The target is coenzyme PQQ synthesis protein D (PqqD) from Cyanophyceae, possibly just one domain of it. The binding site lies on its strands and adjoining loops near the N-terminus.

Target sequence: MTSSLKLQIPDHIVYQDIDGELVLLDLNQGVYYGLKDVGKRCWELIAENHDRAGIIEAVAQEYDVSPELLISDLDALFADFTSKGLVTIAE

Starting binder, a 117-residue nanobody (VHH): EVQLVESGGGLVQPGGSLRLSCAASGGTGKIRYMGWFRQAPGKEREFVAAIRVSSGGTAYADSVKGRFTISADNSKNTAYLQMNSLKPEDTAVYYCAKLSNKRLSDWGQGTLVTVSS

Here is the predicted structure of the unmutated complex.
């Protein structure tokens, strides 16, 4: 049951939109990342305090993808964000 | 709202140095994060450097690492970009921005840096 999973952006992770690409800056580690398309949309929804279920629903409505592939891809993305320290698990 | 004013741009020869300033005024809060970005003629805007004002934590684009240094003066609500060993490809309009972990930020108006013989 992961419907309550909610991610939050730590204080030291900042971001800006540069000509349609979202640049994420980790000011503790001194590294940066780029996000576009679905990845960027997921980040925006996390920043707006949506939980996993809400993000999956929004992306499913906005993109033409199969539900099974979408859920698998989004969970991999959330794990990737977490492993890089870009987000943490919230309650 | 917070107003951001860049200054310090100009014409400089290759190998030279410039120091840009970004002064923030207006608004109600301390500036916690500041960033520099640039846009060369005919190109997309790109990230240059950012700083966490309280800790001094920084990040740099690979193209400027070792040549540019970002710093901040918390008492003046101002960030600086020291640009050394300047190259013609550093020619651009340089913008500063207040950064956040919660929302996208407004840009400054920009200051032109031209590196040319």
């Amino acid at each position: 049951m992961t419907s309550s999973l909610k991610l939050q952006i730590p204080d030291h992770i900042v971001y800006q939109d540069i000509d349609g690409e979202l640049v994420l800056l980790d000011l503790n580690q001194g590294v940066y990342y780029g996000l576009k398309d679905v990845g960027k949309r997921c980040w925006e929804l996390i920043a707006e305090n949506h939980d996993r279920a809400g993000i999956i629903e929004a992306v499913a409505q906005e993109y033409d993808v199969s539900p099974e592939l979408l859920i698998s891809d989004l969970d991999a993305l959330f794990a990737d964000f977490t492993s890089k320290g870009l987000v943490t698990i919230a309650e | 709202e917070v107003q951001l004013v860049e200054s310090g741009g100009g014409l400089v020869q290759p190998g030279g140095s410039l120091r840009l300033s970004c002064a923030a005024s207006g608004g109600t809060g301390k500036i916690r994060y500041m960033g520099w970005f640039r846009q060369a003629p005919g190109k997309e805007r790109e990230f240059v450097a950012a700083i966490r004002v309280s800790s001094g934590g920084t990040a740099y684009a690979d193209s400027v690492k070792g040549r540019f240094t970002i710093s901040a003066d918390n008492s003046k609500n101002t960030a600086y970009l020291q640009m050394n060993s300047l190259k013609p490809e550093d020619t651009a309009v340089y913008y500063c921005a207040k950064l956040s972990n919660k929302r996208l930020s407004d840009w400054g108006q920009g200051t032109l840096v031209t590196v040319s013989s």

All structures and outcomes here come from computation, and none from measurement. Residues are numbered sequentially along each chain, not by an antibody scheme.

At the start, the binder's CDR3 runs along the target's Val14 to Asp17 and reaches Ile9 to Asp11. CDR1 and CDR2 approach the target's Asp11 and Leu27, while the framework covers its Gln16, Ile18, Leu25 and Tyr32. Each round makes one edit to the baseline, the best design so far, and only an improvement is carried forward.

## Round 1: Position 99

Problem: How should the leucine 99 to valine variant rank against the baseline in predicted binding?

Solution: Below it. In CDR3, the binder's Leu99 rests against the target's Val14. With valine the binder sits differently, and this residue meets the target's Tyr32 instead. The shorter side chain may be unable to hold the original arrangement.

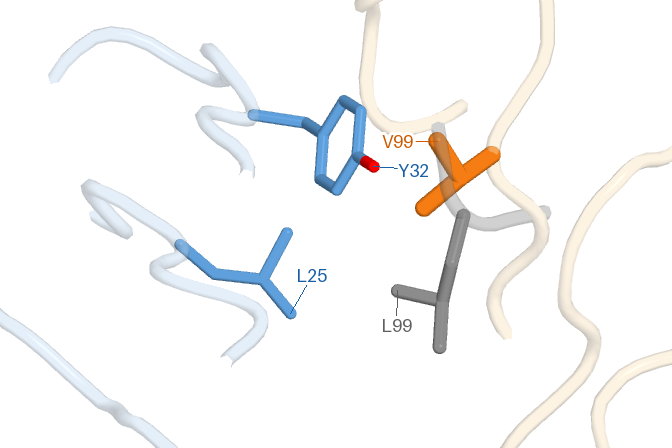
Leucine 99 to valine near the target's Leu25 and Tyr32, with the old binder laid onto the new pose, the old side chain gray, the new one orange and target residues blue. Only one of the repeated predictions is pictured each time, with dashes for its possible hydrogen bonds; the text goes by what most predictions agree on, which may be fewer bonds.

## Round 2: Position 105

Problem: Is serine 105 to lysine expected to keep, gain or lose binding?

Solution: Likely to lose it. The backbone of CDR3's Ser105 hydrogen-bonds to the target's Gln16, whereas lysine finds no lasting partner. The binder's Lys102 and Leu104 also lose contacts with the target's Tyr15. A new salt bridge from the binder's Arg103 to the target's Glu44 apparently cannot compensate.

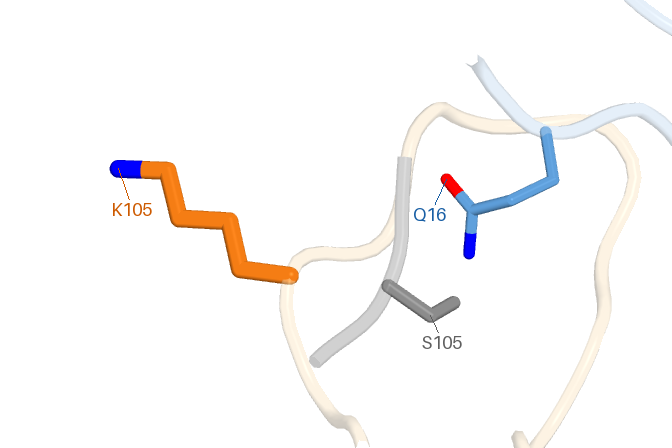
Serine 105 to lysine, with the target's Gln16.

## Round 3: Position 101

Problem: Would asparagine 101 to tryptophan be expected to raise or lower binding?

Solution: Lower it, and by a lot. CDR3's Asn101 hydrogen-bonds to the backbone of the target's Ile9 and nestles against Pro10 and Asp11. The variant cannot be placed reliably on the target, so its contacts are unknown. Tryptophan is plausibly too bulky for this spot.

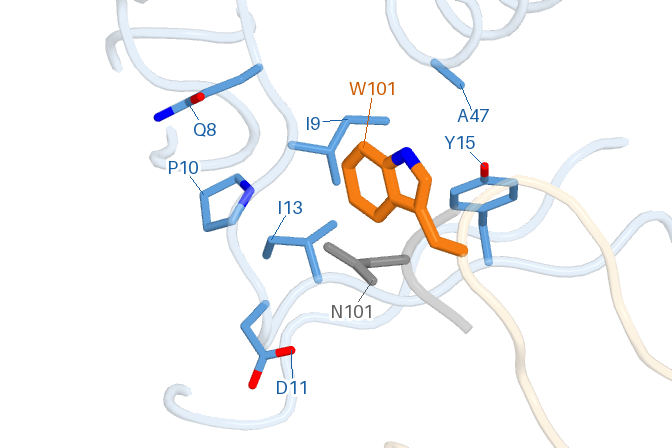
Asparagine 101 to tryptophan, laid onto the earlier design's pose near the target's Ile9, Pro10, Asp11 and Tyr15.

## Round 4: Position 100

Problem: Is predicted binding worse or better with serine 100 to aspartate?

Solution: Far worse. CDR3's Ser100 pairs backbone to backbone with the target's Tyr15, and with aspartate no trustworthy binding arrangement emerges. Although the bond uses no side chain atoms, a larger, charged residue may disturb the loop that presents it.

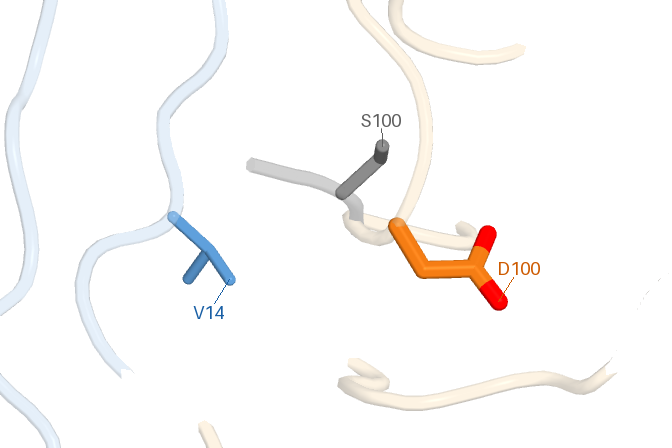
Serine 100 to aspartate, laid onto the earlier design's pose beside the target's Val14.

## Round 5: Position 32

Problem: Where should arginine 32 to lysine rank in predicted binding?

Solution: About level with the baseline. CDR1's Arg32 forms a salt bridge with the target's Asp11. Lysine keeps the charge but makes no persistent contact, which suggests that this bridge contributes little.

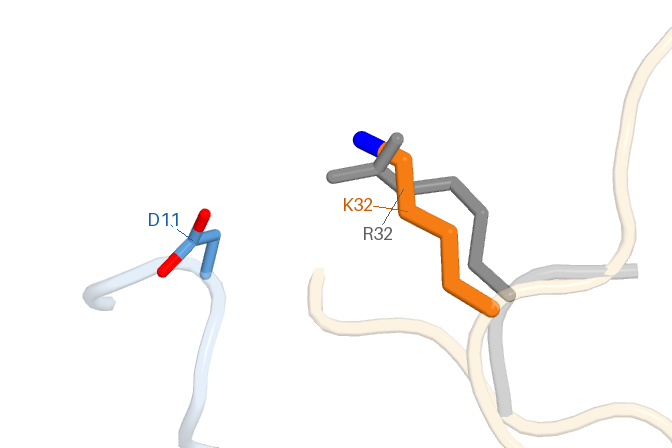
Arginine 32 to lysine, with the target's Asp11.

## Round 6: Position 104

Problem: Should we expect leucine 104 to alanine to keep, gain or lose binding?

Solution: Likely to keep it. CDR3's Leu104 lies against the target's Tyr15, Gln16 and Asp17, and alanine retains the latter two. Contacts appear elsewhere, including the binder's Phe47 with the target's Val23. Leucine's bulk seems dispensable here.

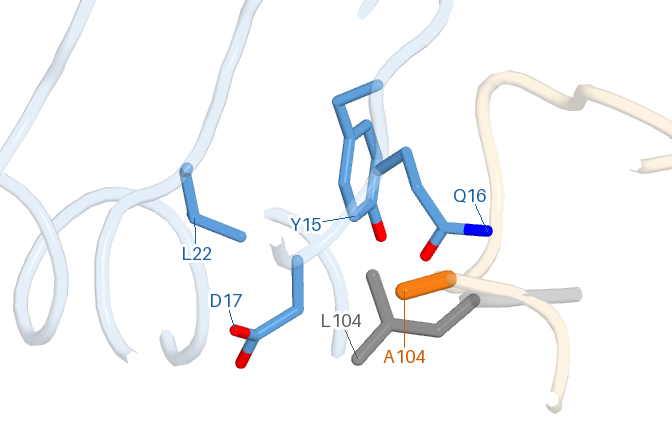
Leucine 104 to alanine, with the target's Tyr15, Gln16 and Asp17.

## Round 7: Position 52

Problem: Would arginine 52 to aspartate raise or lower predicted binding?

Solution: Raise it, most likely. CDR2's Arg52 forms a salt bridge with the target's Asp11, hydrogen-bonds to Asn28 and touches Leu27. Aspartate keeps only the Leu27 contact, while the binder's Asn101 gains a backbone hydrogen bond to the target's Tyr15. The local contacts do not explain the gain, though CDR3 may settle better. Asp52 joins the baseline.

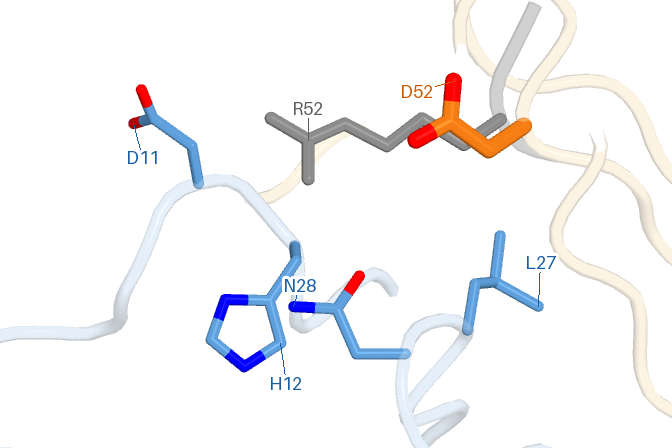
Arginine 52 to aspartate, with the target's Asp11, Leu27 and Asn28.

## Round 8: Position 101

Problem: Is modelled binding worse or better with asparagine 101 to glutamine?

Solution: Neither; it is about unchanged. The longer amide trades asparagine's hold on the target's Ile9 and Asp11 for hydrogen bonds to the backbone of Pro10 and Ile13. The binder's Lys102 and Leu104 lose contacts with the target's Tyr15, but gains elsewhere seem to balance this. Asn101 stays.

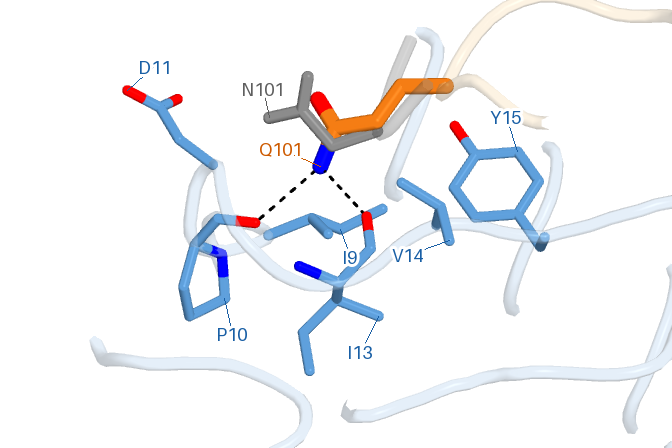
Asparagine 101 to glutamine, with the target's Ile9, Pro10, Ile13 and Tyr15.

## Round 9: Position 101

Problem: How should asparagine 101 to tyrosine rank in predicted binding?

Solution: Far below the baseline. Tyrosine still hydrogen-bonds to the backbone of the target's Ile9, but gives up Pro10, Asp11 and Tyr15. The binder's Ser100 and Lys102 also lose their backbone bonds to that Tyr15. As with tryptophan, a large ring probably dislodges CDR3.

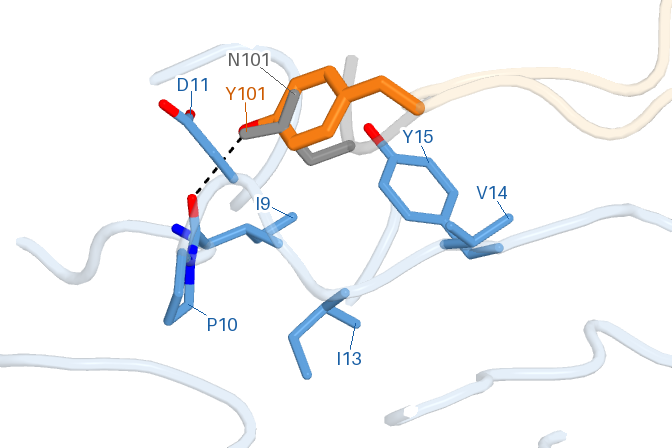
Asparagine 101 to tyrosine, with the target's Ile9, Pro10, Asp11 and Tyr15.

## Round 10: Position 99

Problem: Is leucine 99 to phenylalanine expected to keep, gain or lose binding?

Solution: Likely to lose it. The ring leaves the target's Val14 for Gln16 and Leu25, and the binder's Asn101 lets go of the target's Ile9, Pro10 and Asp11. With smaller valine also faring worse, shape seems to matter beyond hydrophobicity.

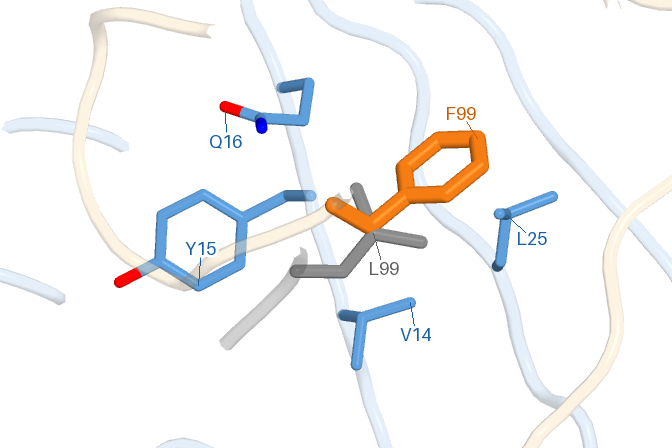
Leucine 99 to phenylalanine, with the target's Val14, Gln16 and Leu25.

## Round 11: Position 33

Problem: Would tyrosine 33 to histidine be expected to raise or lower binding?

Solution: Raise it, most likely. CDR1's Tyr33 hydrogen-bonds to the backbone of the target's Asp11 and touches His12, Val14 and Leu27. Histidine keeps only Val14 and Leu27. The binder's Arg32 regains its bridge to the target's Asp11, while Asn101 loses its backbone bond to the target's Tyr15. The smaller ring may fit more easily, but the contacts leave the cause uncertain. His33 is carried forward.

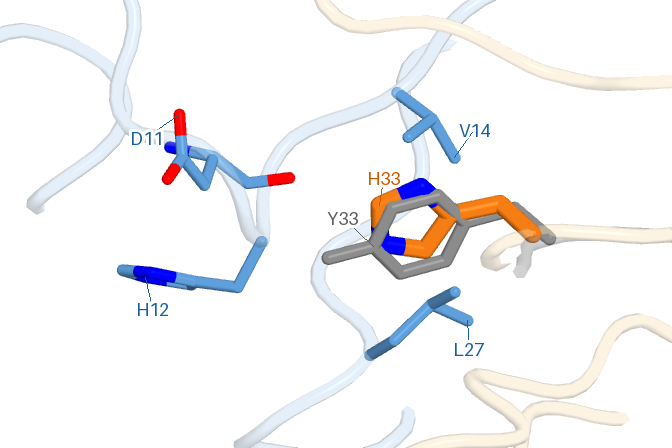
Tyrosine 33 to histidine, with the target's Asp11, His12, Val14 and Leu27.

## Round 12: Position 104

Problem: Is predicted binding worse or better with leucine 104 to asparagine?

Solution: Neither; it stays about the same. Leucine's contacts with the target's Tyr15 to Asp17 give way to a backbone hydrogen bond to Gln16, while the binder's Ser105 loses its own bond to that residue. Like alanine, asparagine suggests a tolerant position.

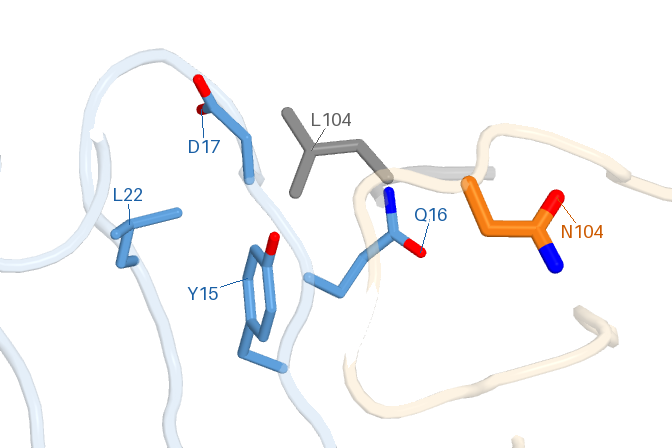
Leucine 104 to asparagine, with the target's Tyr15, Gln16 and Asp17.

## Round 13: Position 101

Problem: With His33 now present, how should asparagine 101 to glutamine rank in predicted binding?

Solution: Below the baseline. Glutamine again bonds to the backbone of the target's Pro10 and Ile13. This time the binder's Arg32, His33 and Phe37 lose contact with the target's Asp11, Leu27 and Gln16, respectively. An edit that is neutral in one background can be costly in another.

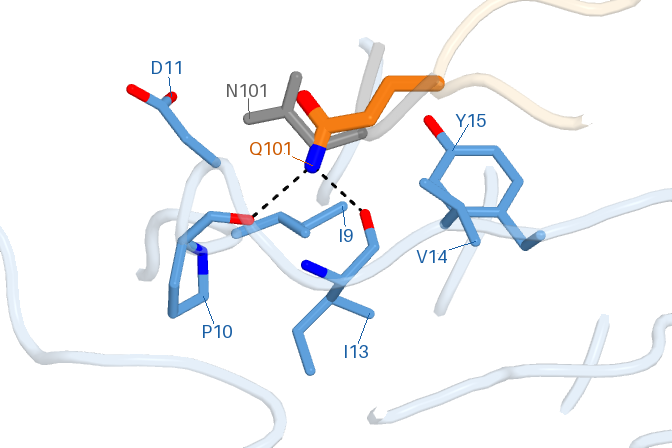
Asparagine 101 to glutamine, with the target's Ile9, Pro10, Ile13 and Tyr15.

## Round 14: Position 59

Problem: Should we expect alanine 59 to valine to keep, gain or lose binding?

Solution: Likely to gain it. CDR2's Ala59 touches only the target's Gly30, whereas valine also reaches Leu27, Val31 and Tyr32. Its extra methyl groups probably fill space against this largely nonpolar patch. Val59 enters the baseline.

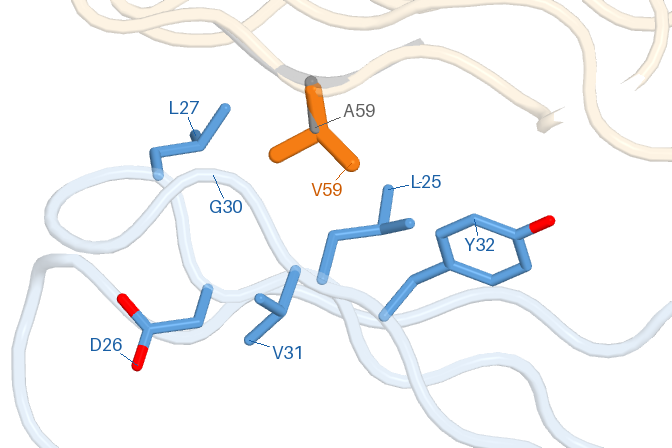
Alanine 59 to valine, with the target's Leu27, Gly30, Val31 and Tyr32.

## Round 15: Position 99

Problem: Would leucine 99 to tyrosine raise or lower predicted binding?

Solution: Lower it, most likely. Tyrosine keeps the target's Val14 and adds a hydrogen bond to Gln16. However, the binder's Ser100 loses its pairing with the target's Tyr15, and Lys102 replaces Asn101 against the target's Ile9. The new bond seems to come at the price of a shifted loop.

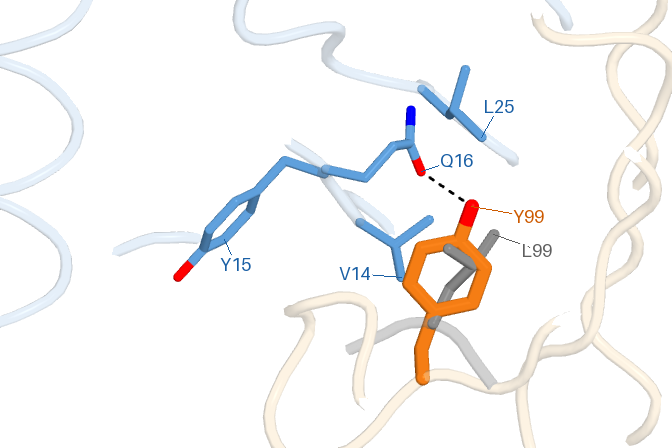
Leucine 99 to tyrosine, with the target's Val14, Tyr15 and Gln16.

## Round 16: Position 99

Problem: Is modelled binding worse or better with leucine 99 to lysine?

Solution: Far worse. Lysine only grazes the target's Asp11 and Val14. The binder's Lys102 takes over the bonds to the target's Tyr15 and Ile9 from Ser100 and Asn101, suggesting that CDR3 slips out of register. A charged chain is probably a poor substitute for leucine against Val14.

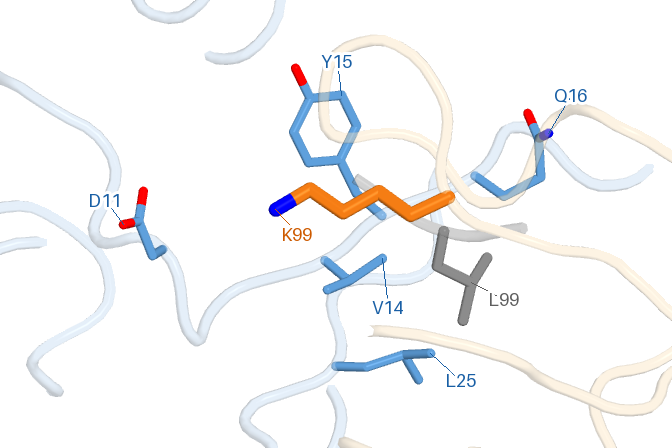
Leucine 99 to lysine, with the target's Asp11, Val14 and Tyr15.

## Round 17: Position 58

Problem: Where should threonine 58 to isoleucine rank in predicted binding?

Solution: About level with the baseline. Either residue at this CDR2 position merely brushes the target's Leu27 and Gly30, so added hydrophobicity probably has little to act on.

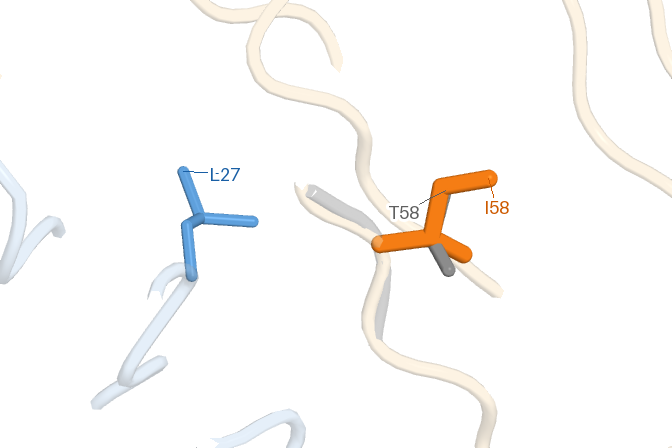
Threonine 58 to isoleucine, with the target's Leu27.

## Round 18: Position 101

Problem: Is asparagine 101 to aspartate expected to keep, gain or lose binding?

Solution: Likely to lose a great deal. Aspartate leaves the target's Ile9 to Asp11 and only skims Tyr15 and Gln16, while the binder's Lys102 and Arg103 lose their backbone bonds to that Tyr15. Though similar in size to asparagine, aspartate lacks its side chain hydrogen bond donor and may be repelled by the target's Asp11.

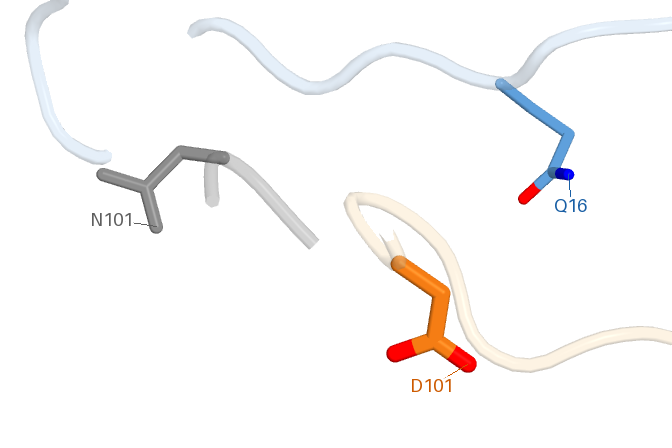
Asparagine 101 to aspartate near the target's Gln16, with the old binder laid onto the new pose.

## Round 19: Position 50

Problem: Would alanine 50 to serine be expected to raise or lower binding?

Solution: Lower it, most likely. Both residues at this CDR2 position make only faint contact with the target's Leu25 and Leu27, so the contacts do not explain the loss. A hydroxyl may be unwelcome beside these leucines.

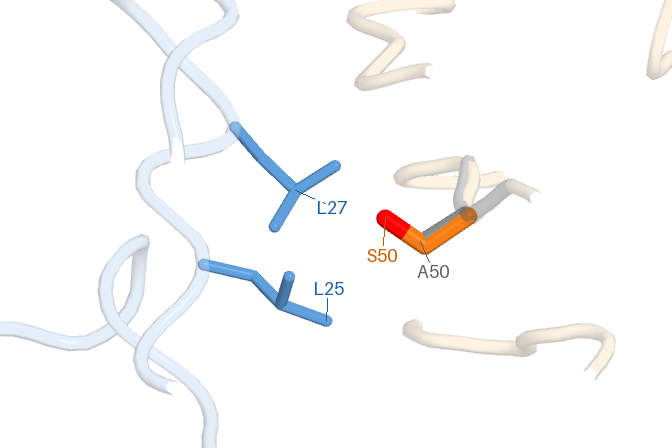
Alanine 50 to serine, with the target's Leu25 and Leu27.

## What the target wants

The best design combines arginine 52 to aspartate, tyrosine 33 to histidine and alanine 59 to valine. It is predicted to bind far better than the start, with a confidently modelled interface.

Final sequence: EVQLVESGGGLVQPGGSLRLSCAASGGTGKIRHMGWFRQAPGKEREFVAAIDVSSGGTVYADSVKGRFTISADNSKNTAYLQMNSLKPEDTAVYYCAKLSNKRLSDWGQGTLVTVSS

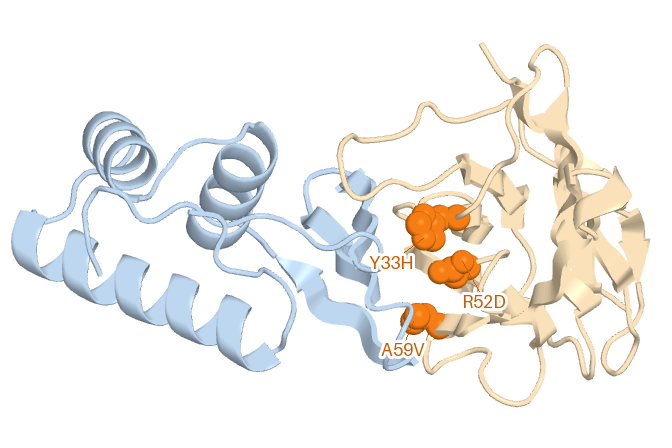
The whole final complex, with the target pale blue, the binder pale orange and the side chains that differ from the start as orange spheres.

The predictions favor a CDR3 whose backbone stays bonded to the target's Tyr15 and Gln16. That means keeping the binder's Leu99 against the target's Val14, small serines at binder positions 100 and 105, and the short, neutral amide of Asn101 at the target's Ile9 to Asp11. The framework's Phe37, Arg45, Phe47 and Trp107 cover the target's Gln16, Ile18, Leu25 and Tyr32, though their importance is untested.

Around the target's Leu27, the predictions favor compact binder side chains: His33, Asp52, Ala50 and a nonpolar Val59 that reaches Gly30 to Tyr32. Binder positions 32, 58 and 104 tolerate the edits tried, and salt bridges to the target's Asp11 appear optional.

The edits to avoid, by these predictions, are large rings at binder positions 99 and 101, valine at 99, serine at 50, glutamine at 101 alongside His33, and the charges tried at 99, 100, 101 and 105. A new contact seems worth little if it pulls CDR3 off the target's strand.